# Recognizing a metal-binding protein from Bacteroidota

This site asks an antibody to satisfy two kinds of chemistry at once. Aromatic and aliphatic side chains that favor burial lie beside arginines and amides that need water or polar partners. The target is a Bacteroidota metal-binding protein, possibly a single domain of it, and the binder is an Fv.

Target sequence: MIQHIEISNSELYGKIRQREIRWAGNRKLKIYGTLNCGSGKRMKKENRVFFYSLDEAKLYGFRPCGHCMRT

Starting Fv: VH: EVQLVESGGGLVQPGGSLRLSCAASGFTFSSSEMHWVRQAPGKGLEWVASIITSWLLKSYADSVKGRFTISADTSKNTAYLQMNSLRAEDTAVYYCAREGDLGSPEGEGMDYWGQGTLVTVSS VL: DIQMTQSPSSLSASVGDRVTITCRASQSIGNYLAWYQQKPGKAPKLLIYSASSLQSGVPSRFSGSRSGTDFTLTISSLQPEDFATYYCQQIYSPDGGLTFGQGTKVEIK

Structure prediction before any mutation:
């Protein structure tokens, strides 16, 4: 799990382009979603986290965002 | 169908400012990656800036860092490039382009481009 | 930052010729490379993504390949409408940049 406050925006952008990171989450709400999910627009940077896999997100106890994951 | 229309280009003096707009339609703007790419007269393509609209993640070429700001308004399906402290070397046609689904296992490249808008920086 | 070295800078060829354009990355970028065609006065057009995947609507005479950090665009039988400038682009973006090659101008004799 990568915290947004621990990585530069340039490095994070690169990991997204390389498809190393395909999932994002809100650690306050304990929800995850795709990078296309709009849930992050009001989220503080310290609540933003990123995952290498779905299994990682579930391991940390995150649940799918009902809005963008369509569960 | 996907359409991208740039506007806001023109003649400006060195040190001046311009704001470019890219009006988008025919796709889900709020889940896209938008790019600005420029081309000086008779020269090659140069990437300028990008934005992932869903997470407001931005990236800039070193040549424009600190002077240019990319932004997006998802309610208007519009990307912007605010250009400050303009220099003669910023003279170019500015294209907006999109890159589609970030959920794709591979990058798709810049599959749709606008027609470009000319920015001329001259005394 | 990743440098994309494109060669040749220009070439002249006849209709029906096999044309090969090469692009070399300064570091490994996997298959994260795109090829574009640009005709005078027009916006660029995506031809190839992921090094070898043909974009929808692009003629099958265009193909892309990779060997390590060397990438090749091939036009198997050059047509009159293929007169253009071609650009490679790394889309790997390790530091957030999306670097283009210098371009290859294809002129038809």
């Amino acid at each position: 799990m990568i915290q947004h406050i621990e990585i530069s925006n340039s490095e994070l952008y690169g990991k997204i382009r390389q498809r190393e990171i395909r999932w994002a989450g809100n650690r306050k709400l304990k929800i995850y979603g795709t990078l296309n999910c709009g849930s992050g627009k009001r989220m503080k940077k310290e609540n933003r986290v990123f995952f290498y896999s779905l299994d990682e997100a579930k391991l940390y106890g995150f649940r799918p965002c009902g809005h963008c994951m369509r569960t | 169908e996907v359409q991208l229309v740039e506007s806001g280009g023109g003649l400006v003096q060195p040190g001046g400012s311009l704001r470019l707009s890219c009006a988008a339609s025919g796709f889900t703007f709020s889940s896209s990656e938008m790019h600005w790419v420029r081309q000086a007269p008779g020269k090659g393509l140069e990437w300028v800036a990008s934005i992932i609209t869903s997470w407001l993640l931005k990236s800039y070429a070193d040549s424009v860092k600190g002077r240019f700001t990319i932004s997006a308004d998802t309610s208007k399906n519009t990307a912007y490039l605010q250009m400050n402290s303009l220099r003669a070397e910023d003279t170019a046609v500015y294209y907006c382009a999109r890159e589609g689904d970030l959920g794709s296992p591979e990058g798709e490249g810049m599959d749709y481009w606008g027609q470009g808008t000319l920015v001329t920086v001259s005394s | 930052d990743i440098q994309m070295t494109q060669s040749p800078s220009s070439l002249s060829a006849s209709v029906g010729d096999r044309v090969t354009i090469t692009c070399r990355a300064s570091q490994s970028i996997g298959n994260y490379l795109a090829w574009y065609q640009q005709k005078p006065g027009k916006a660029p057009k995506l031809l190839i993504y992921s090094a070898s995947s043909l974009q929808s609507g692009v003629p099958s005479r265009f193909s892309g390949s990779r060997s390590g950090t060397d990438f090749t665009l091939t036009i198997s039988s050059l047509q009159p409408e293929d007169f253009a400038t071609y650009y490679c682009q790394q889309i790997y973006s390790p530091d957030g940049g999306l670097t283009f090659g210098q371009g290859t101008k294809v002129e038809i004799k």

All structures and outcomes here are computed, and none has been tested experimentally. Numbering runs sequentially along each chain. Binder residues are marked VH or VL; all others belong to the target.

## VH I52 to A

The first variant changes I to A at VH position 52, where isoleucine packs against the target's Y13 and I16. It is predicted to destabilize the complex and has no reliable pose. A methyl group probably cannot cover this hydrophobic patch.

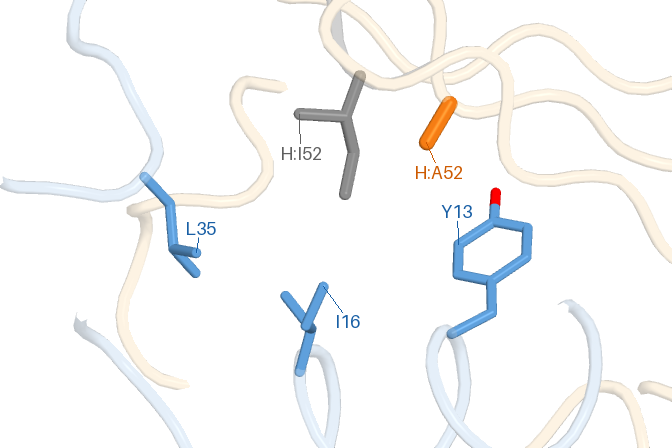
VH I52 to A near Y13, I16 and L35, with the old side chain gray, the new one orange and target residues blue. Here and below, any dashes link polar atoms that lie close in one sampled model; some don't hold up in repeat predictions, and the text doesn't count them.

## VH S31 to Y, E33 to M, E106 to V; VL I91 to T

VH changes S to Y at position 31, E to M at 33 and E to V at 106; VL changes I to T at 91. The old residues respectively touch N36, engage Y13 and R17, and form backbone hydrogen bonds to R19 and R17.

The ranking holds level. VH M33 replaces a hydrogen bond and salt bridge with packing, suggesting that charge is dispensable here. The other contacts at these positions persist.

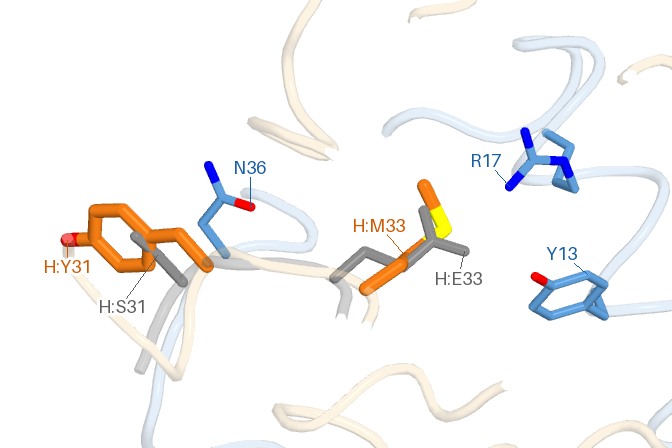
VH E33 to M and S31 to Y near Y13, R17 and N36.

## VL Y32 to D, G96 to S

VL changes Y to D at position 32, which packs and hydrogen-bonds with Q18, and G to S at 96, which grazes S10, Y13 and G14. The variant ranks worse, with no dependable pose. Either lost aromatic packing or crowding could be responsible.

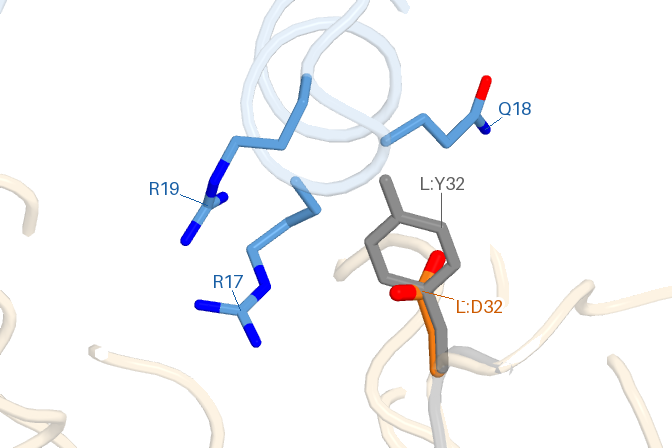
VL Y32 to D near R17, Q18 and R19.

## VL I91 to D

VL position 91, whose backbone hydrogen-bonds to R17, changes from I to D. This is predicted to stabilize the complex and gives a new lead. The aspartate forms salt bridges with R17 and R19, and this charge pairing apparently outweighs the lost bridge from VH E99 to R17.

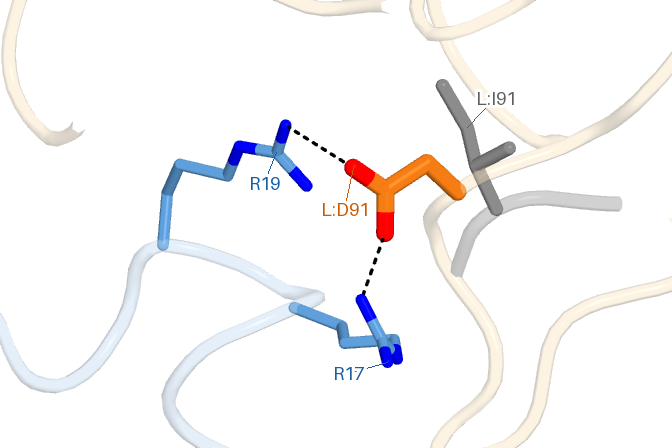
VL I91 to D near R17 and R19.

## VL G96 to I

Next comes G to I at VL position 96, whose backbone now hydrogen-bonds to R17. The variant ranks far worse than the current lead, and its pose is uncertain. The loop may need glycine's small size or backbone freedom.

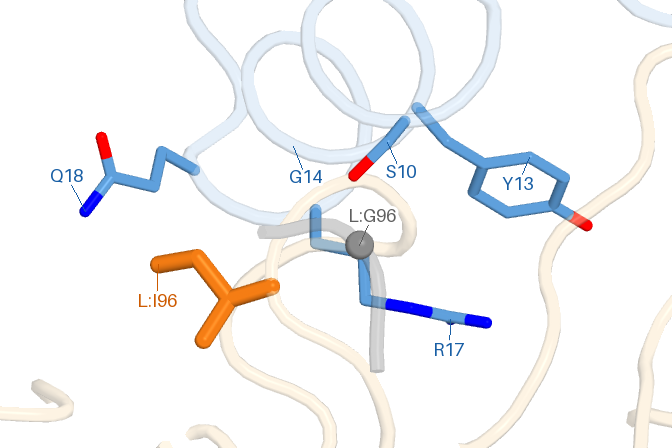
VL G96 to I near Y13, G14 and R17.

## VH W55 to V; VL D91 to W

W to V at VH position 55 replaces a ring packed on A24, L35, G40 and M43. D to W at VL position 91 replaces the partner of R17 and R19.

Together they are predicted to destabilize the complex. Valine packs only on F50, and the new tryptophan merely brushes R17. Lost burial and lost charge pairing may both matter.

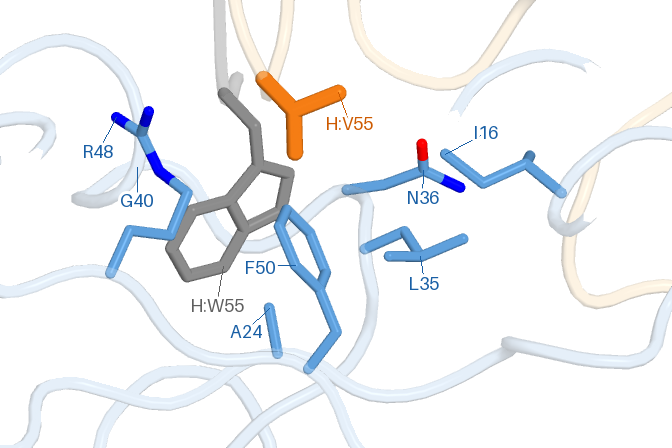
VH W55 to V near A24, L35, G40 and F50.

## VH I51 to L, G103 to V

VH changes I to L at position 51 and G to V at 103, which skim Y13 and R22 respectively. The ranking is essentially unchanged. Leucine still skims Y13 and valine only grazes L35 and N36, so neither seems to bury much surface.

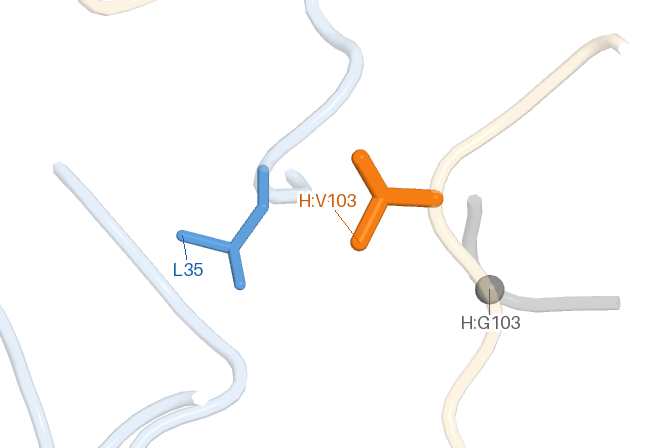
VH G103 to V near L35.

## VH E33 to I, S54 to F, W55 to Y, L102 to I

VH changes E to I at position 33, S to F at 54, W to Y at 55 and L to I at 102. The glutamate engages Y13 and R17, the serine L35, N36 and K41, the tryptophan the patch around L35, and the leucine N36.

This variant ranks better and becomes the current lead. VH F54 spreads over N36, C37, G40 and K41. VH Y55 packs on I16, L35, R48 and F50, retaining a hydrogen bond to the L35 backbone. VH I33 rests on R17, whose salt bridge passes from VL D91 to VH E99, and VH I102 covers L35 and N36. Broader packing plausibly helps, though no single change can be credited.

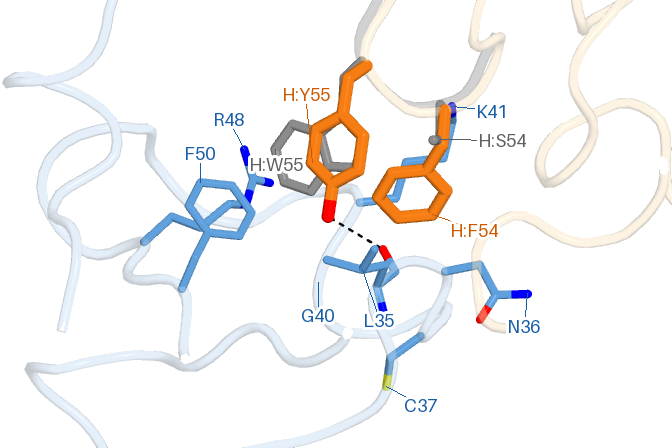
VH W55 to Y and S54 to F near L35, N36, K41 and F50.

## VH S50 to E, L57 to G, I102 to L, G103 to R

VH changes S to E at position 50, L to G at 57, I to L at 102 and G to R at 103. The leucine packs on N9, L12 and Y13, and the isoleucine on L35 and N36; the others make only glancing contacts.

The combination is predicted to destabilize the complex greatly, and no trustworthy pose emerges. Stripping away the leucine or introducing charges could explain it.

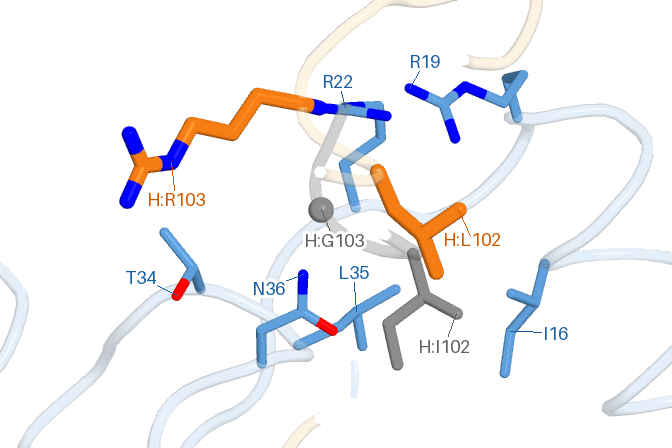
VH I102 to L and G103 to R near R22, L35 and N36.

## VH I33 to T, L57 to Y; VL Y32 to L, G96 to D

VH changes I to T at position 33, against R17, and L to Y at 57, against N9, L12 and Y13. VL changes Y to L at 32, against Q18, and G to D at 96, near Y13.

The result ranks far worse, without a credible pose. Losing VL G96 is one suspect, since that alone was costly earlier.

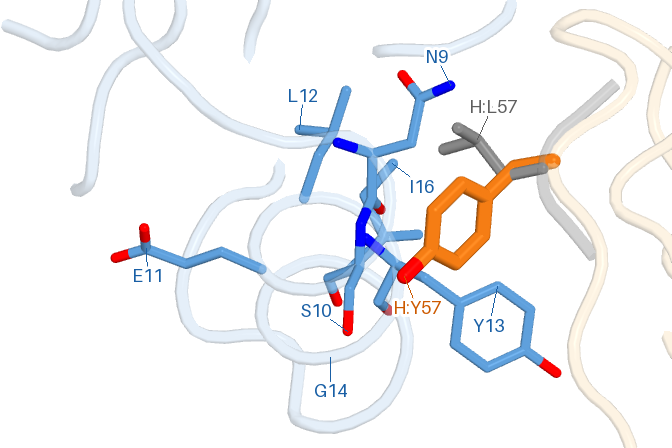
VH L57 to Y near N9, L12 and Y13.

## VL P94 to I, G96 to A

VL changes P to I at position 94 and G to A at 96, which lightly touch Q18 and Y13 respectively. The pair ranks worse. Isoleucine packs on Y13, while alanine finds no steady partner. Replacing both proline and glycine may disturb the loop's shape.

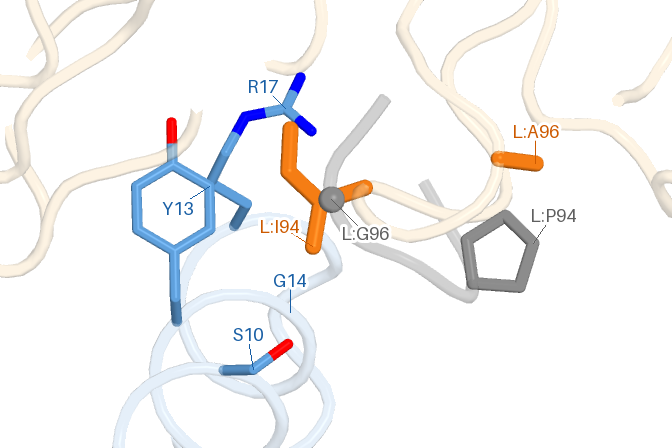
VL P94 to I and G96 to A near Y13 and R17.

## VH S31 to N; VL D95 to S

S to N at VH position 31, which touches N36, accompanies D to S at VL position 95, which has no steady contact. The pair is predicted to stabilize the complex and is carried forward. VH N31 hydrogen-bonds to N36, and VL S95 grazes Y13. Amide pairing may help, but VH D101 loses its own bond to N36, leaving the cause unclear.

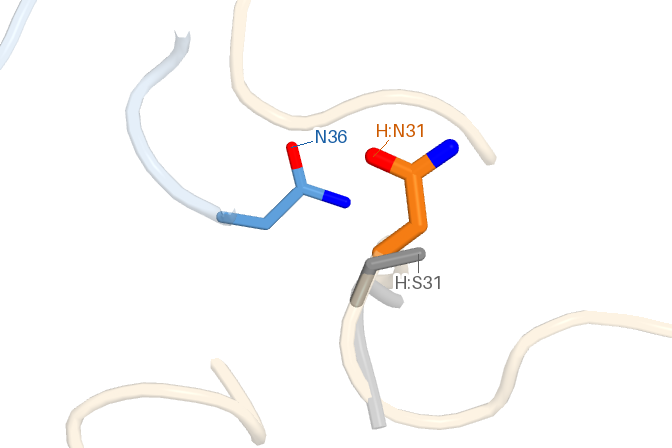
VH S31 to N near N36.

## VH L57 to K

VH position 57, packed on N9, L12 and Y13, changes from L to K. The variant ranks far worse and cannot be placed with confidence. A flexible, charged chain probably fits this largely nonpolar spot less well than compact leucine.

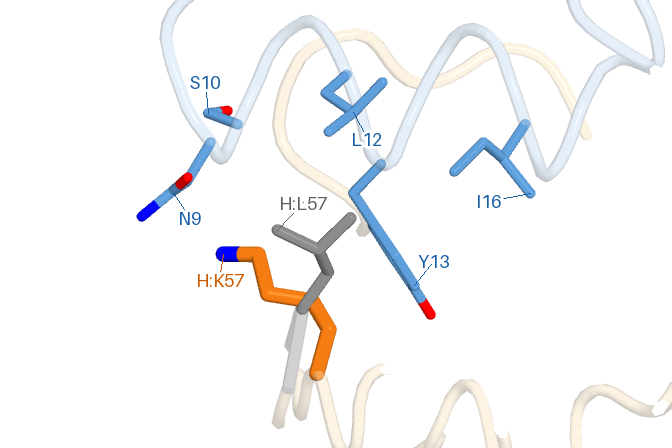
VH L57 to K near N9, L12 and Y13.

## VH I102 to L

I to L at VH position 102, now packed on L35, is tried alone. It ranks alongside the current lead, which is retained. Leucine packs on I16 instead, apparently exchanging one hydrophobic contact for a comparable one.

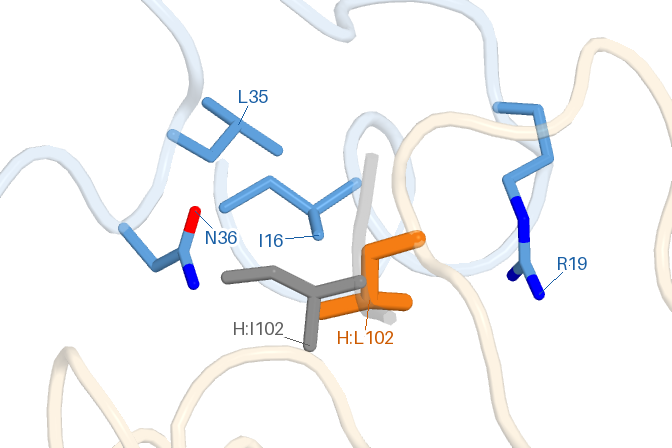
VH I102 to L near I16 and L35.

## VH L57 to F; VL Y32 to W

L to F at VH position 57, against N9, L12 and Y13, joins Y to W at VL position 32, now just brushing Q18 and R19. The variant is predicted to destabilize the complex. Phenylalanine additionally reaches H4 and I16, and tryptophan packs on Q18 and R19. Wider contact does not explain the decline, though VH E99 loses a salt bridge to R19.

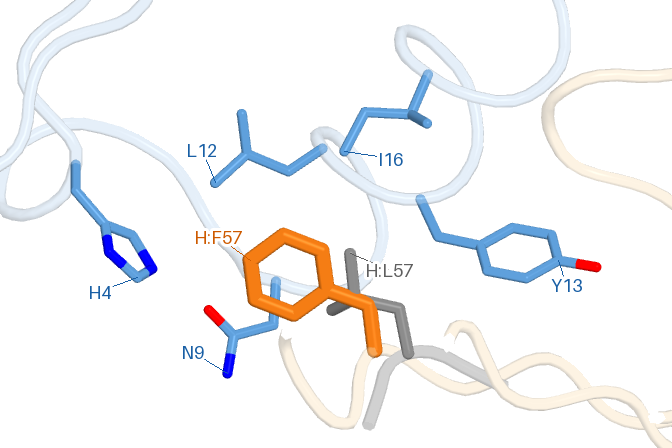
VH L57 to F near H4, L12, Y13 and I16.

## VH Y55 to W; VL S95 to G

VH position 55, packed on H4, I16, L35, R48 and F50, reverts from Y to W. VL position 95, grazing Y13, changes from S to G. This ranks worse. Tryptophan keeps the hydrogen bond to L35 but stops packing on it and I16. Tyrosine may fit better, although the glycine could also loosen its loop.

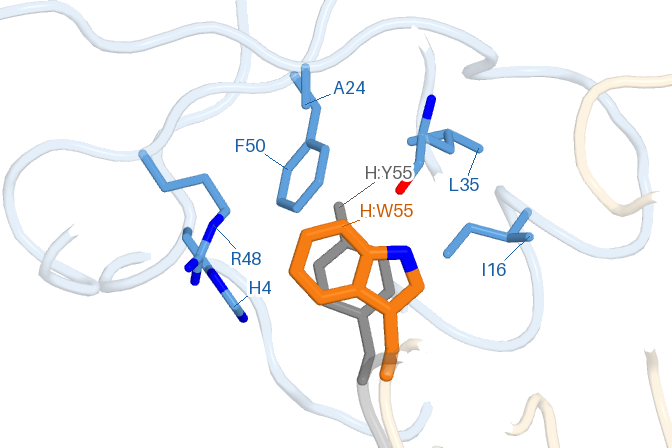
VH Y55 to W near I16, L35, R48 and F50.

## VH P105 to Q; VL Y32 to H

P to Q at VH position 105, against R22, comes with Y to H at VL position 32, near Q18 and R19. The variant ranks better and takes the lead. Glutamine still packs on R22, histidine settles against R19, and VH D101 regains its bond to N36. These polar side chains may suit an arginine-rich edge, but their effects cannot be separated.

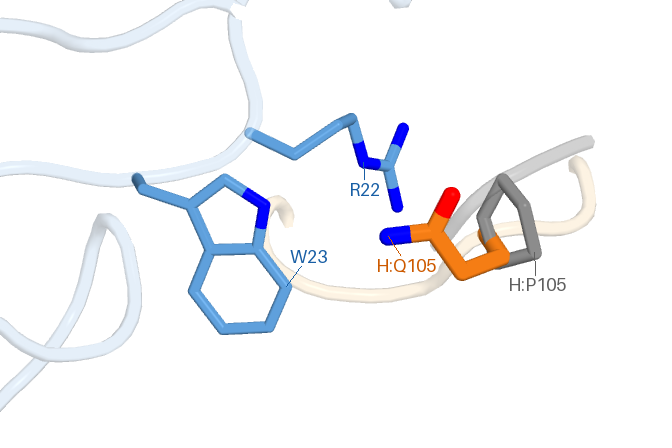
VH P105 to Q near R22 and W23.

## What the target asks of a binder

That last variant is the best overall, ranking far better than the start with a confidently predicted interface. It carries VH N31, I33, F54, Y55, I102 and Q105, with VL H32, D91 and S95.

Final Fv: VH: EVQLVESGGGLVQPGGSLRLSCAASGFTFSNSIMHWVRQAPGKGLEWVASIITFYLLKSYADSVKGRFTISADTSKNTAYLQMNSLRAEDTAVYYCAREGDIGSQEGEGMDYWGQGTLVTVSS VL: DIQMTQSPSSLSASVGDRVTITCRASQSIGNHLAWYQQKPGKAPKLLIYSASSLQSGVPSRFSGSRSGTDFTLTISSLQPEDFATYYCQQDYSPSGGLTFGQGTKVEIK

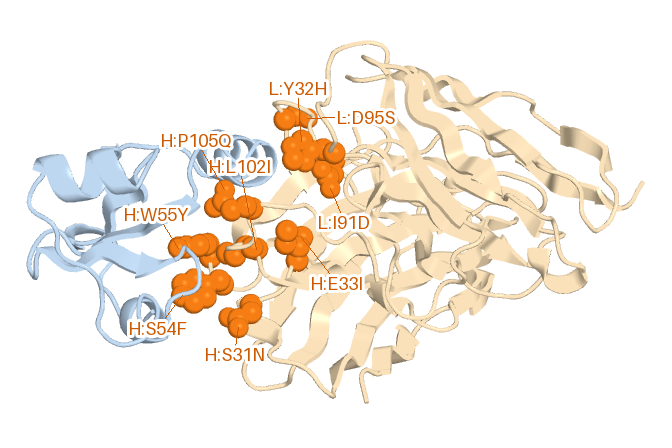
The final complex, with the target pale blue, the binder pale orange and changed side chains as orange spheres.

The predictions favor aliphatic side chains at VH I52 and L57 against the helix bearing Y13, and a carboxylate at VL 91 facing R17 and R19. Single changes support each of these. Combined changes favor aromatic VH F54 and Y55 over the region around L35, VH I33 against R17, an amide at VH 31 beside N36, and polar VH Q105 and VL H32 by the arginines. VH 102 accepts isoleucine or leucine.

They disfavor truncating VH I52, placing lysine at VH 57 and replacing VL G96. Every variant that alters VH L57 or VL G96 ranks worse, even when it adds contacts.